Scientist: The target is a type II toxin-antitoxin system RelE/ParE family toxin, or possibly one domain of it: MNQITFTRRALRDIKKLSLESQHRTELTIDALFDDVRAGDSLHGKWEGYWKLRAGDYRIIYLIKDESHVEIQYVRHRRKAYQRR

The starting nanobody, numbered sequentially along its chain, is: QVQLVESGGGLVQAGGSLRLSCAASGFTVGDYVMYWYRQAPGKEREWVAAIPDGTDITEYADSVKGRFTISRDNAKNTVYLQMNSLKPEDTAVYYCYVLIDEMYWGQGTQVTVSA

This is the structural model for those sequences.
Amino acid sequence: MNQITFTRRALRDIKKLSLESQHRTELTIDALFDDVRAGDSLHGKWEGYWKLRAGDYRIIYLIKDESHVEIQYVRHRRKAYQRR
Amino acid sequence: QVQLVESGGGLVQAGGSLRLSCAASGFTVGDYVMYWYRQAPGKEREWVAAIPDGTDITEYADSVKGRFTISRDNAKNTVYLQMNSLKPEDTAVYYCYVLIDEMYWGQGTQVTVSA
């Protein structure tokens, strides 16, 4: 079973969501316990990053090693690829 | 260390009631959003109910709304799920869940509703 860690930003982003979006986001992240590549890999200036889709939100994560992922942030799909 | 221990599951006839408990340790339940999830055999885990920190505004999945009530007793550091008017489709393992620095799940408690 893989390790899932969260950045301080990711935890803050999740806490700001509606409860409906929080539980959807967290259940979507749970898939990474079984498969670190459950999401889609990103390209270009986002090379090395991965994403999962939870409704209107995107969960951006890094694969730290074969059994460890780190959730970087969660943002609305229109803003997910803007570093802040 | 964070622990969640569910109890109160069992076998009940359709139309009956059960109360599940989630005893928490290693953190204060009032400081976090606490959730109930369930998983029926051969199905994906699904959200059931949530109680946010600092408020009494609870939320429920449509399939249980009006029948289930989530509540919290901060003095006992325990979250409850009161399940009324139970149906065979409520048969599942019920899990307590919290996100703190990581995702923490309890071991689950089996609820079986006979026709």

All structures and binding effects we discuss are inferred by computation, not measured.

The first trial is Y35→T, in the nanobody's CDR1. What does it do?

Colleague: Predicted affinity is about the same, so the starting design remains the running best. The tyrosine hydrogen-bonds to the target's Q22 and E26 and rests against its H23, all on a helix. The shorter threonine only grazes H23, and the binder's L99 also loses contact with E26. Those tyrosine hydrogen bonds seem dispensable here.

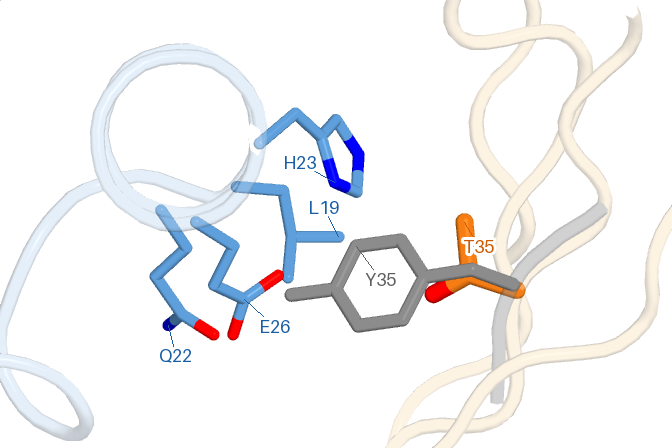
Y35→T is shown with the old side chain in gray, the new one in orange, and target L19, Q22, H23 and E26 in blue. Throughout, dashed lines are the polar contacts of just the one model drawn; the description keeps to bonds found in a majority of the models.

Scientist: What about E59→M, in CDR2?

Colleague: It ranks about level and is not kept. Glutamate already lies against the target's L19, and methionine touches both L19 and E20. A greasier side chain might seem a better partner for leucine, but it brings no clear predicted benefit.

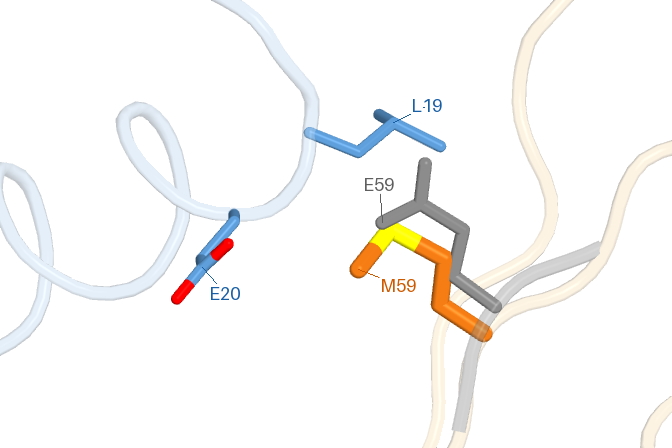
E59→M is shown beside target L19 and E20.

Scientist: And D101→M, in CDR3?

Colleague: That is expected to reduce affinity sharply. The aspartate only brushes the target's F6 and L11, yet with methionine the nanobody has no reliably predicted placement. Such faint contacts don't explain so large a drop.

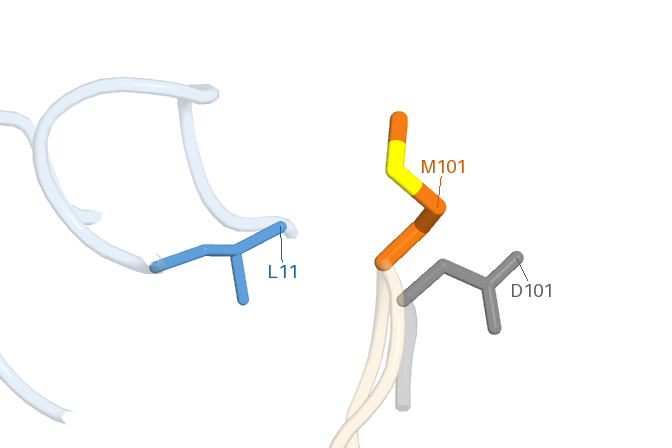
D101→M is shown near target L11.

Scientist: How do A50→F and E59→D fare together in CDR2?

Colleague: The pair ranks far lower. Beforehand, A50 just reaches the target's L19 and E59 sits against it. Afterward, the binding arrangement is uncertain. A phenyl ring may be too bulky at 50, or aspartate too short at 59, but this trial can't separate them.

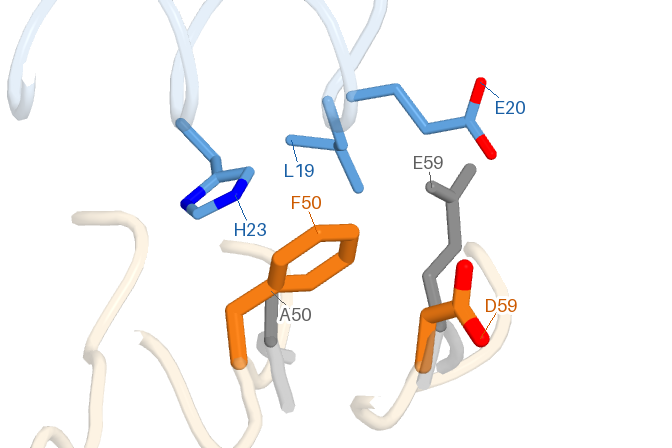
A50→F and E59→D are shown with target L19, E20 and H23.

Scientist: What happens with P52→A, also in CDR2?

Colleague: It is expected to enhance affinity, and becomes the running best. Proline rests on the target's L19, whereas alanine makes no consistent contact. The gains lie elsewhere: the binder's framework R45 forms a salt bridge with target D30, and its W105 settles against that same aspartate. Removing the rigid proline may let the nanobody seat itself a little differently.

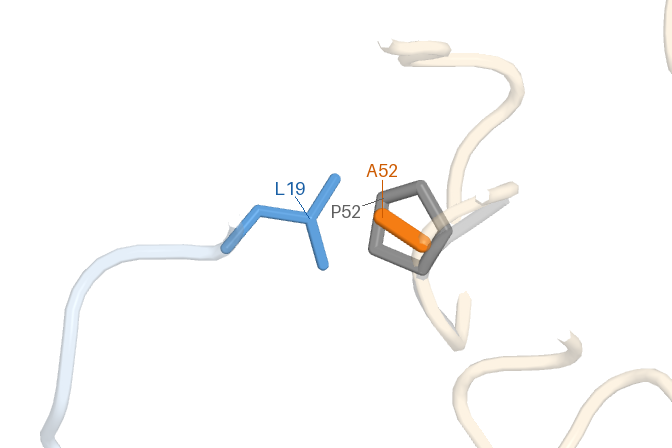
P52→A is shown next to target L19.

Scientist: With A52 in place, what does L99→N do in CDR3?

Colleague: Predicted affinity is much lower. Leucine nestles among the target's F6, L11 and I14 and also touches E26. With asparagine, no dependable complex emerges. That patch is largely hydrophobic, so a polar amide probably gives up its water and gets little in return.

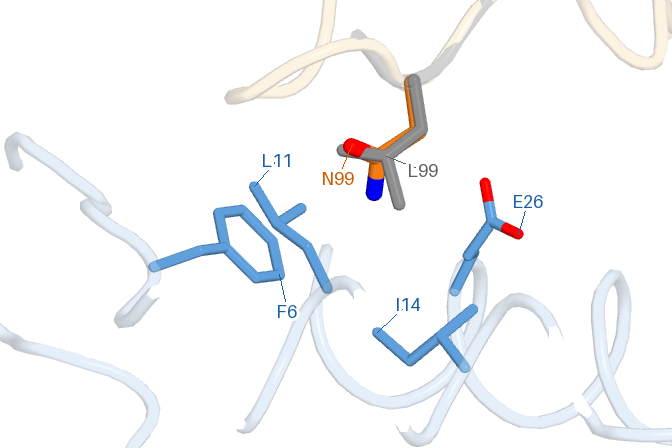
L99→N, overlaid on the earlier design's pose, is shown with target F6, L11, I14 and E26.

Scientist: Suppose G30→I in CDR1 is combined with M103→D in CDR3?

Colleague: The variant ranks far lower and can't be placed with confidence. The binder's G30 has no regular partner, but M103 stretches across the target's F6, E26, I29, D30 and F33. Aspartate would put a negative charge among hydrophobic and acidic residues. That is a plausible cause, though replacing the flexible glycine could also matter.

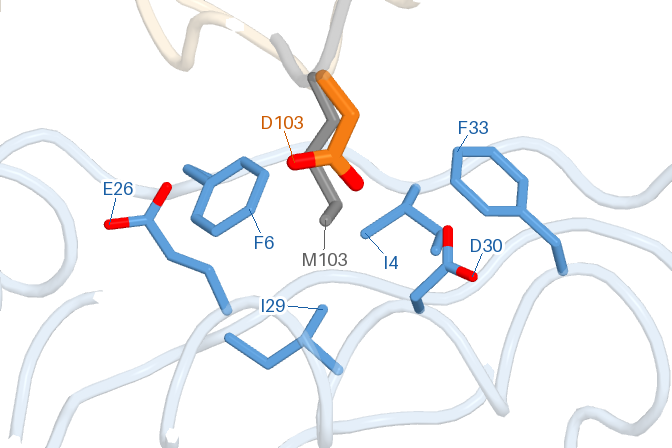
M103→D, overlaid on the earlier design's pose, is shown with target I4, F6, E26, I29, D30 and F33.

Scientist: What comes of Y35→Q with A50→V?

Colleague: Predicted affinity is higher, and both mutations enter the running best. Glutamine keeps a hydrogen bond to the target's E26 while giving up the tyrosine's packing against H23 and E26. Valine sits properly against target L19, which alanine only skims. The binder's framework Y37 loses its hydrogen bond to the H23 backbone. Better hydrophobic cover for L19 could account for the gain, but neither mutation is tested alone.

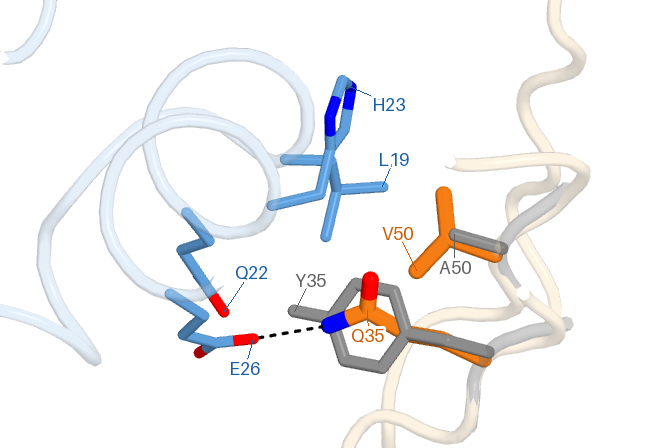
Y35→Q and A50→V are shown with target L19, Q22, H23 and E26.

Scientist: What about the CDR3 neighbors D101→E and E102→P?

Colleague: Together they are expected to reduce affinity greatly. The original residues have only glancing contacts, D101 with target F6 and L11, and E102 with target I4 and F6. The variant has no trustworthy docking position. Proline restricts the backbone and might distort the loop carrying L99 and M103, though the contacts don't settle it.

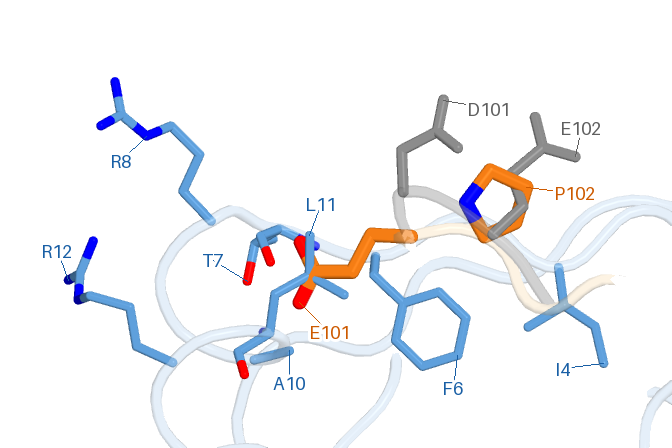
D101→E and E102→P, overlaid on the earlier design's pose, are shown near target I4, F6, R8 and L11.

Scientist: How does Y97→G do, at the base of CDR3?

Colleague: It ranks much lower. Tyrosine both lies against the target's E26 and hydrogen-bonds to it, while glycine makes no lasting contact. Losing the ring and its hydroxyl presumably leaves that carboxylate poorly accommodated.

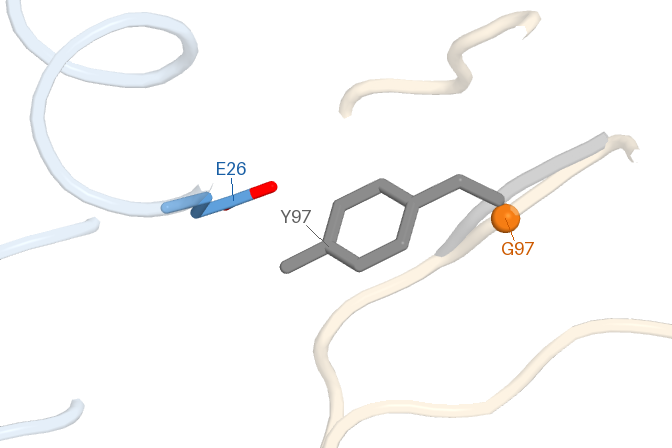
Y97→G is shown beside target E26.

Scientist: And L99→V together with D101→S?

Colleague: Predicted affinity falls steeply. The running best has L99 against the target's F6, L11, I14 and E26, with D101 at the fringe, but this variant's position is unresolved. Valine may be too short for the patch, although the serine could contribute too.

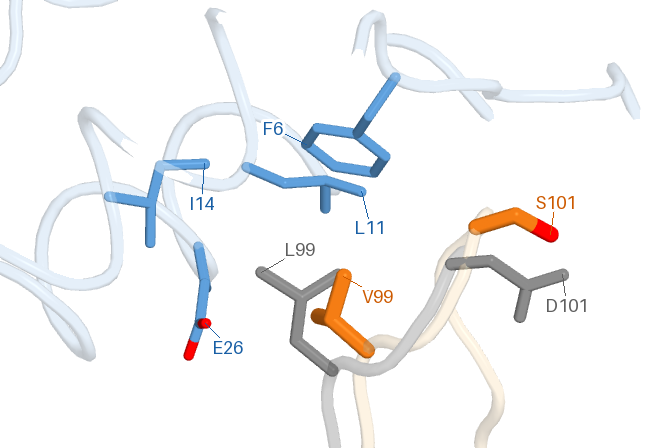
L99→V and D101→S are shown with target F6, L11, I14 and E26.

Scientist: In CDR2, what is the effect of V50→I with I57→T?

Colleague: This design ranks higher and takes over as the running best. Isoleucine keeps the valine's contact with the target's L19 and offers an extra carbon. Threonine at 57 rests against L19, which the previous isoleucine hardly reaches. The pair may fit more snugly around that leucine, with the credit undivided between them.

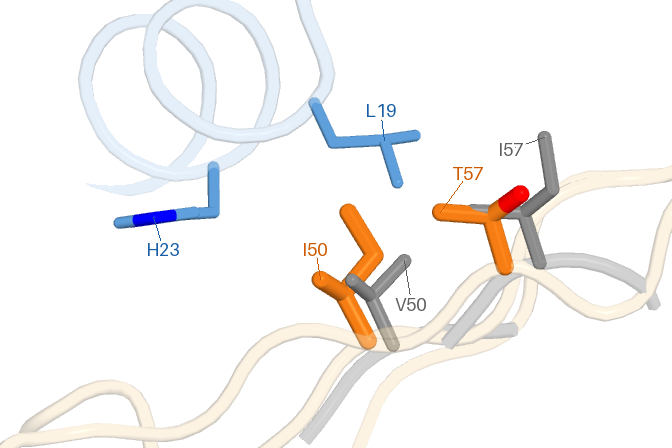
V50→I and I57→T are shown with target L19 and H23.

Scientist: What do Y97→S and M103→L do to that design?

Colleague: They are expected to reduce affinity substantially. Serine loses the tyrosine's hold on the target's E26. Leucine keeps target F6 and F33 and picks up E26, but lacks methionine's reach to I29 and D30. The binder's V33 also leaves target L19, and a new hydrogen bond from its E102 to target Q3 doesn't compensate. The serine result resembles Y97→G, so leucine's share is unclear.

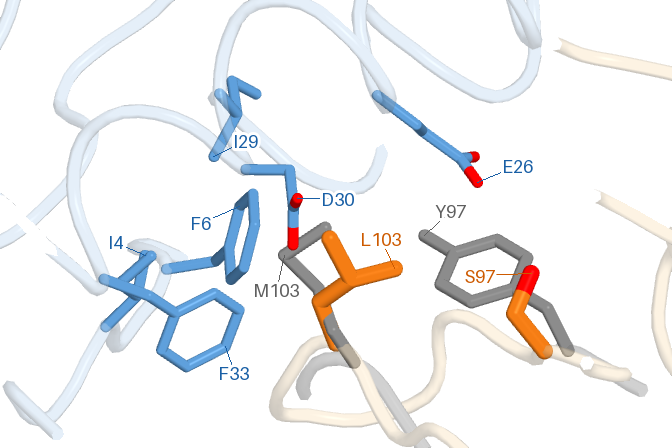
Y97→S and M103→L are shown with target I4, F6, E26, I29, D30 and F33.

Scientist: How about Y97→F with D101→F?

Colleague: Predicted affinity is lower. F97 still lies against the target's E26 but cannot hydrogen-bond to it. F101 only brushes target F6 and L11, as the aspartate does, and the binder's T57 slips off target L19. The missing hydroxyl is a suspect, but two residues change.

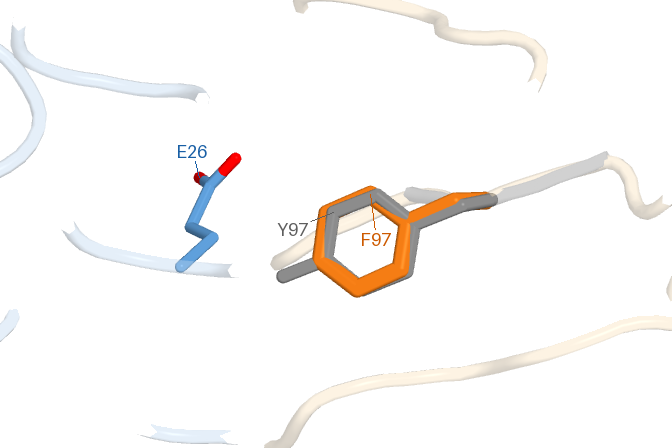
Y97→F is shown next to target E26.

Scientist: Then what does Y97→F do alone?

Colleague: It also ranks lower, with the same loss of the hydrogen bond to target E26 and of T57's contact with target L19. So removing the hydroxyl is enough to carry a predicted cost. The drop is milder than with glycine, which suggests the ring contributes too.

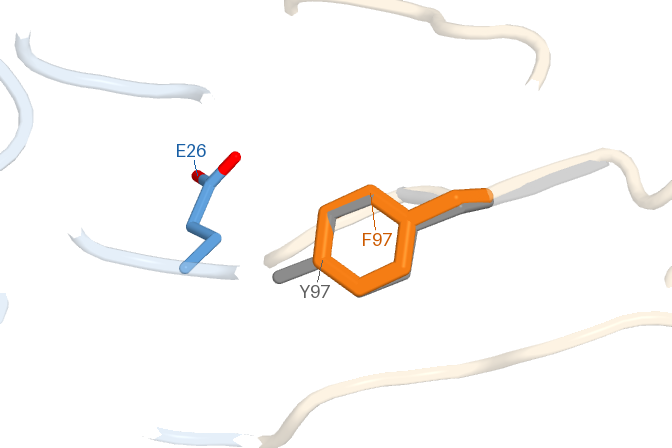
Y97→F, as a single mutation, is shown with target E26.

Scientist: What if Q35→Y restores the original tyrosine, along with E102→R?

Colleague: That combination ranks far lower. In the running best, Q35 now simply leans on the target's H23. Tyrosine adds hydrogen bonds to target Q22 and E26 and packing on E26, while arginine, like glutamate, only skims target I4 and F6. However, the binder's R45 loses its salt bridge to target D30, and T57 loses target L19. Either mutation might shift the fit enough to outweigh the local gains.

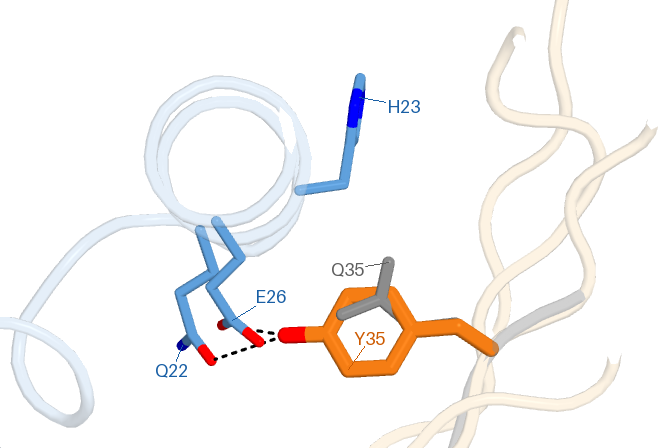
Q35→Y is shown with target Q22, H23 and E26.

Scientist: Where does I50→L with Y97→E land?

Colleague: Predicted affinity is far lower. Leucine still contacts the target's L19, but E97 puts a negative charge close to target E26, replacing a hydrogen bond with likely repulsion. The binder's T57 loses target L19 and its M103 loses target D30, although W105 gains target F33. The like charges are the most obvious explanation, with leucine's effect not isolated.

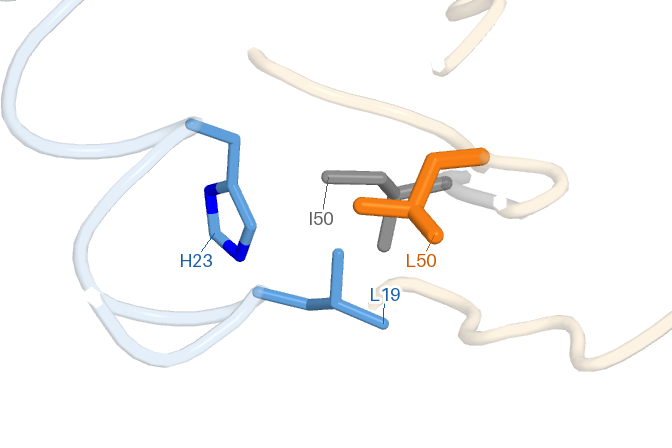
I50→L is shown beside target L19 and H23.

Scientist: And L99→V by itself?

Colleague: It is expected to reduce affinity severely, even without a change at 101. Leucine's contacts with target F6, L11, I14 and E26 give way to an uncertain complex. Hydrophobicity alone seems insufficient, since valine is shorter and branches closer to the backbone.

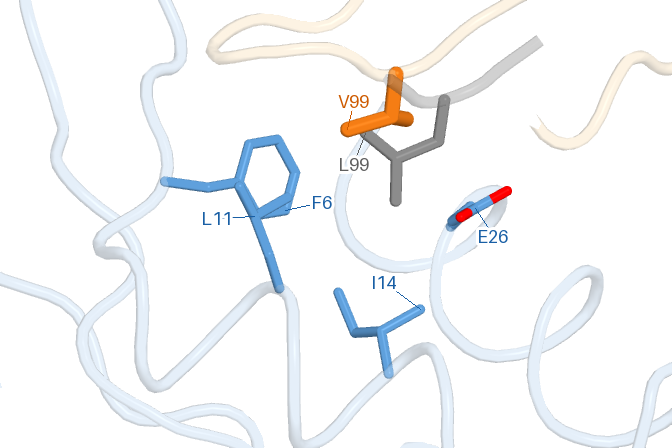
L99→V is shown with target F6, L11, I14 and E26.

Scientist: What about Q35→H with T57→W?

Colleague: The pair ranks much lower, and no convincing placement is found. Q35 rests on the target's H23 and T57 on its L19. Tryptophan might crowd L19, or histidine might sit awkwardly by H23, but there are no reliable new contacts to judge by.

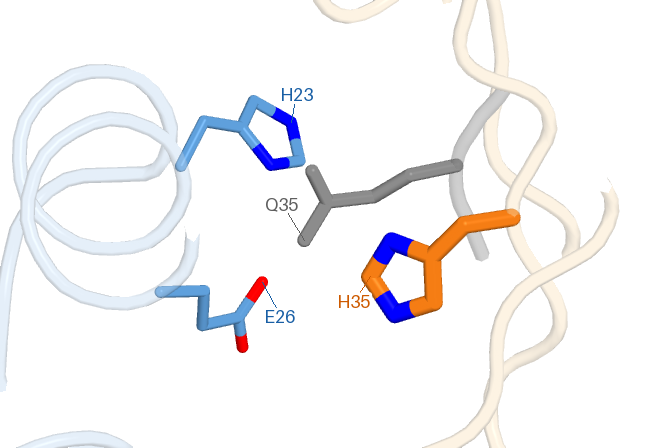
Q35→H is shown with target H23 and E26.

Scientist: Which design is best overall?

Colleague: The one from trial 12, which differs from the start by Y35→Q, A50→I, P52→A and I57→T. Its predicted affinity is far higher than the starting design's, and its interface is modelled with confidence.

Its sequence is: QVQLVESGGGLVQAGGSLRLSCAASGFTVGDYVMQWYRQAPGKEREWVAIIADGTDTTEYADSVKGRFTISRDNAKNTVYLQMNSLKPEDTAVYYCYVLIDEMYWGQGTQVTVSA

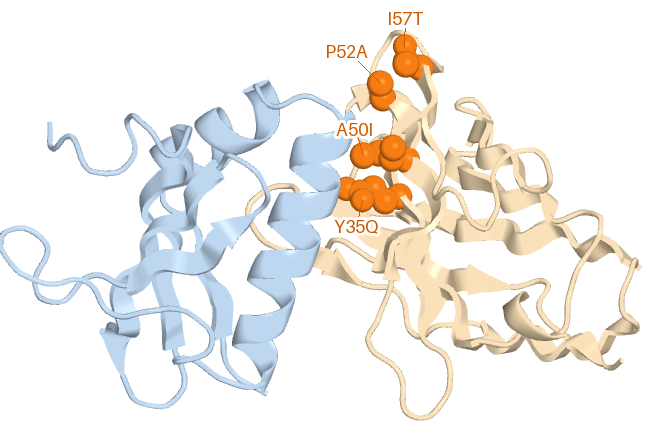
The whole final complex is shown with the target in pale blue, the binder in pale orange, and the side chains that differ from the start as orange spheres.

Scientist: So what does this target want from a binder?

Colleague: The predictions favor hydrophobic CDR3 side chains with enough reach. Leucine at 99 fits the target's F6, L11 and I14, where both asparagine and valine rank far lower. Methionine at 103 spans target F6, I29, D30 and F33, though its replacements appear only in pairs. At 97 they favor tyrosine, which offers target E26 both a ring and a hydrogen-bond donor.

Around target L19, they favor compact side chains, with isoleucine at 50, alanine at 52 and threonine at 57. All three touch L19 in the final model, alongside the binder's V33 and E59. Glutamine suits 35, beside target H23. The framework contributes as well: W47 rests on H23, Y37 again hydrogen-bonds to the H23 backbone and lies against target L27, and R45 pairs with target D30.

They disfavor shortening 97 or 99 and, on the evidence of paired mutations, placing acids near target E26 and D30 or large aromatics at 50 or 57. Positions 101 and 102 also call for caution: they scarcely touch the target, yet every variant that alters them ranks lower.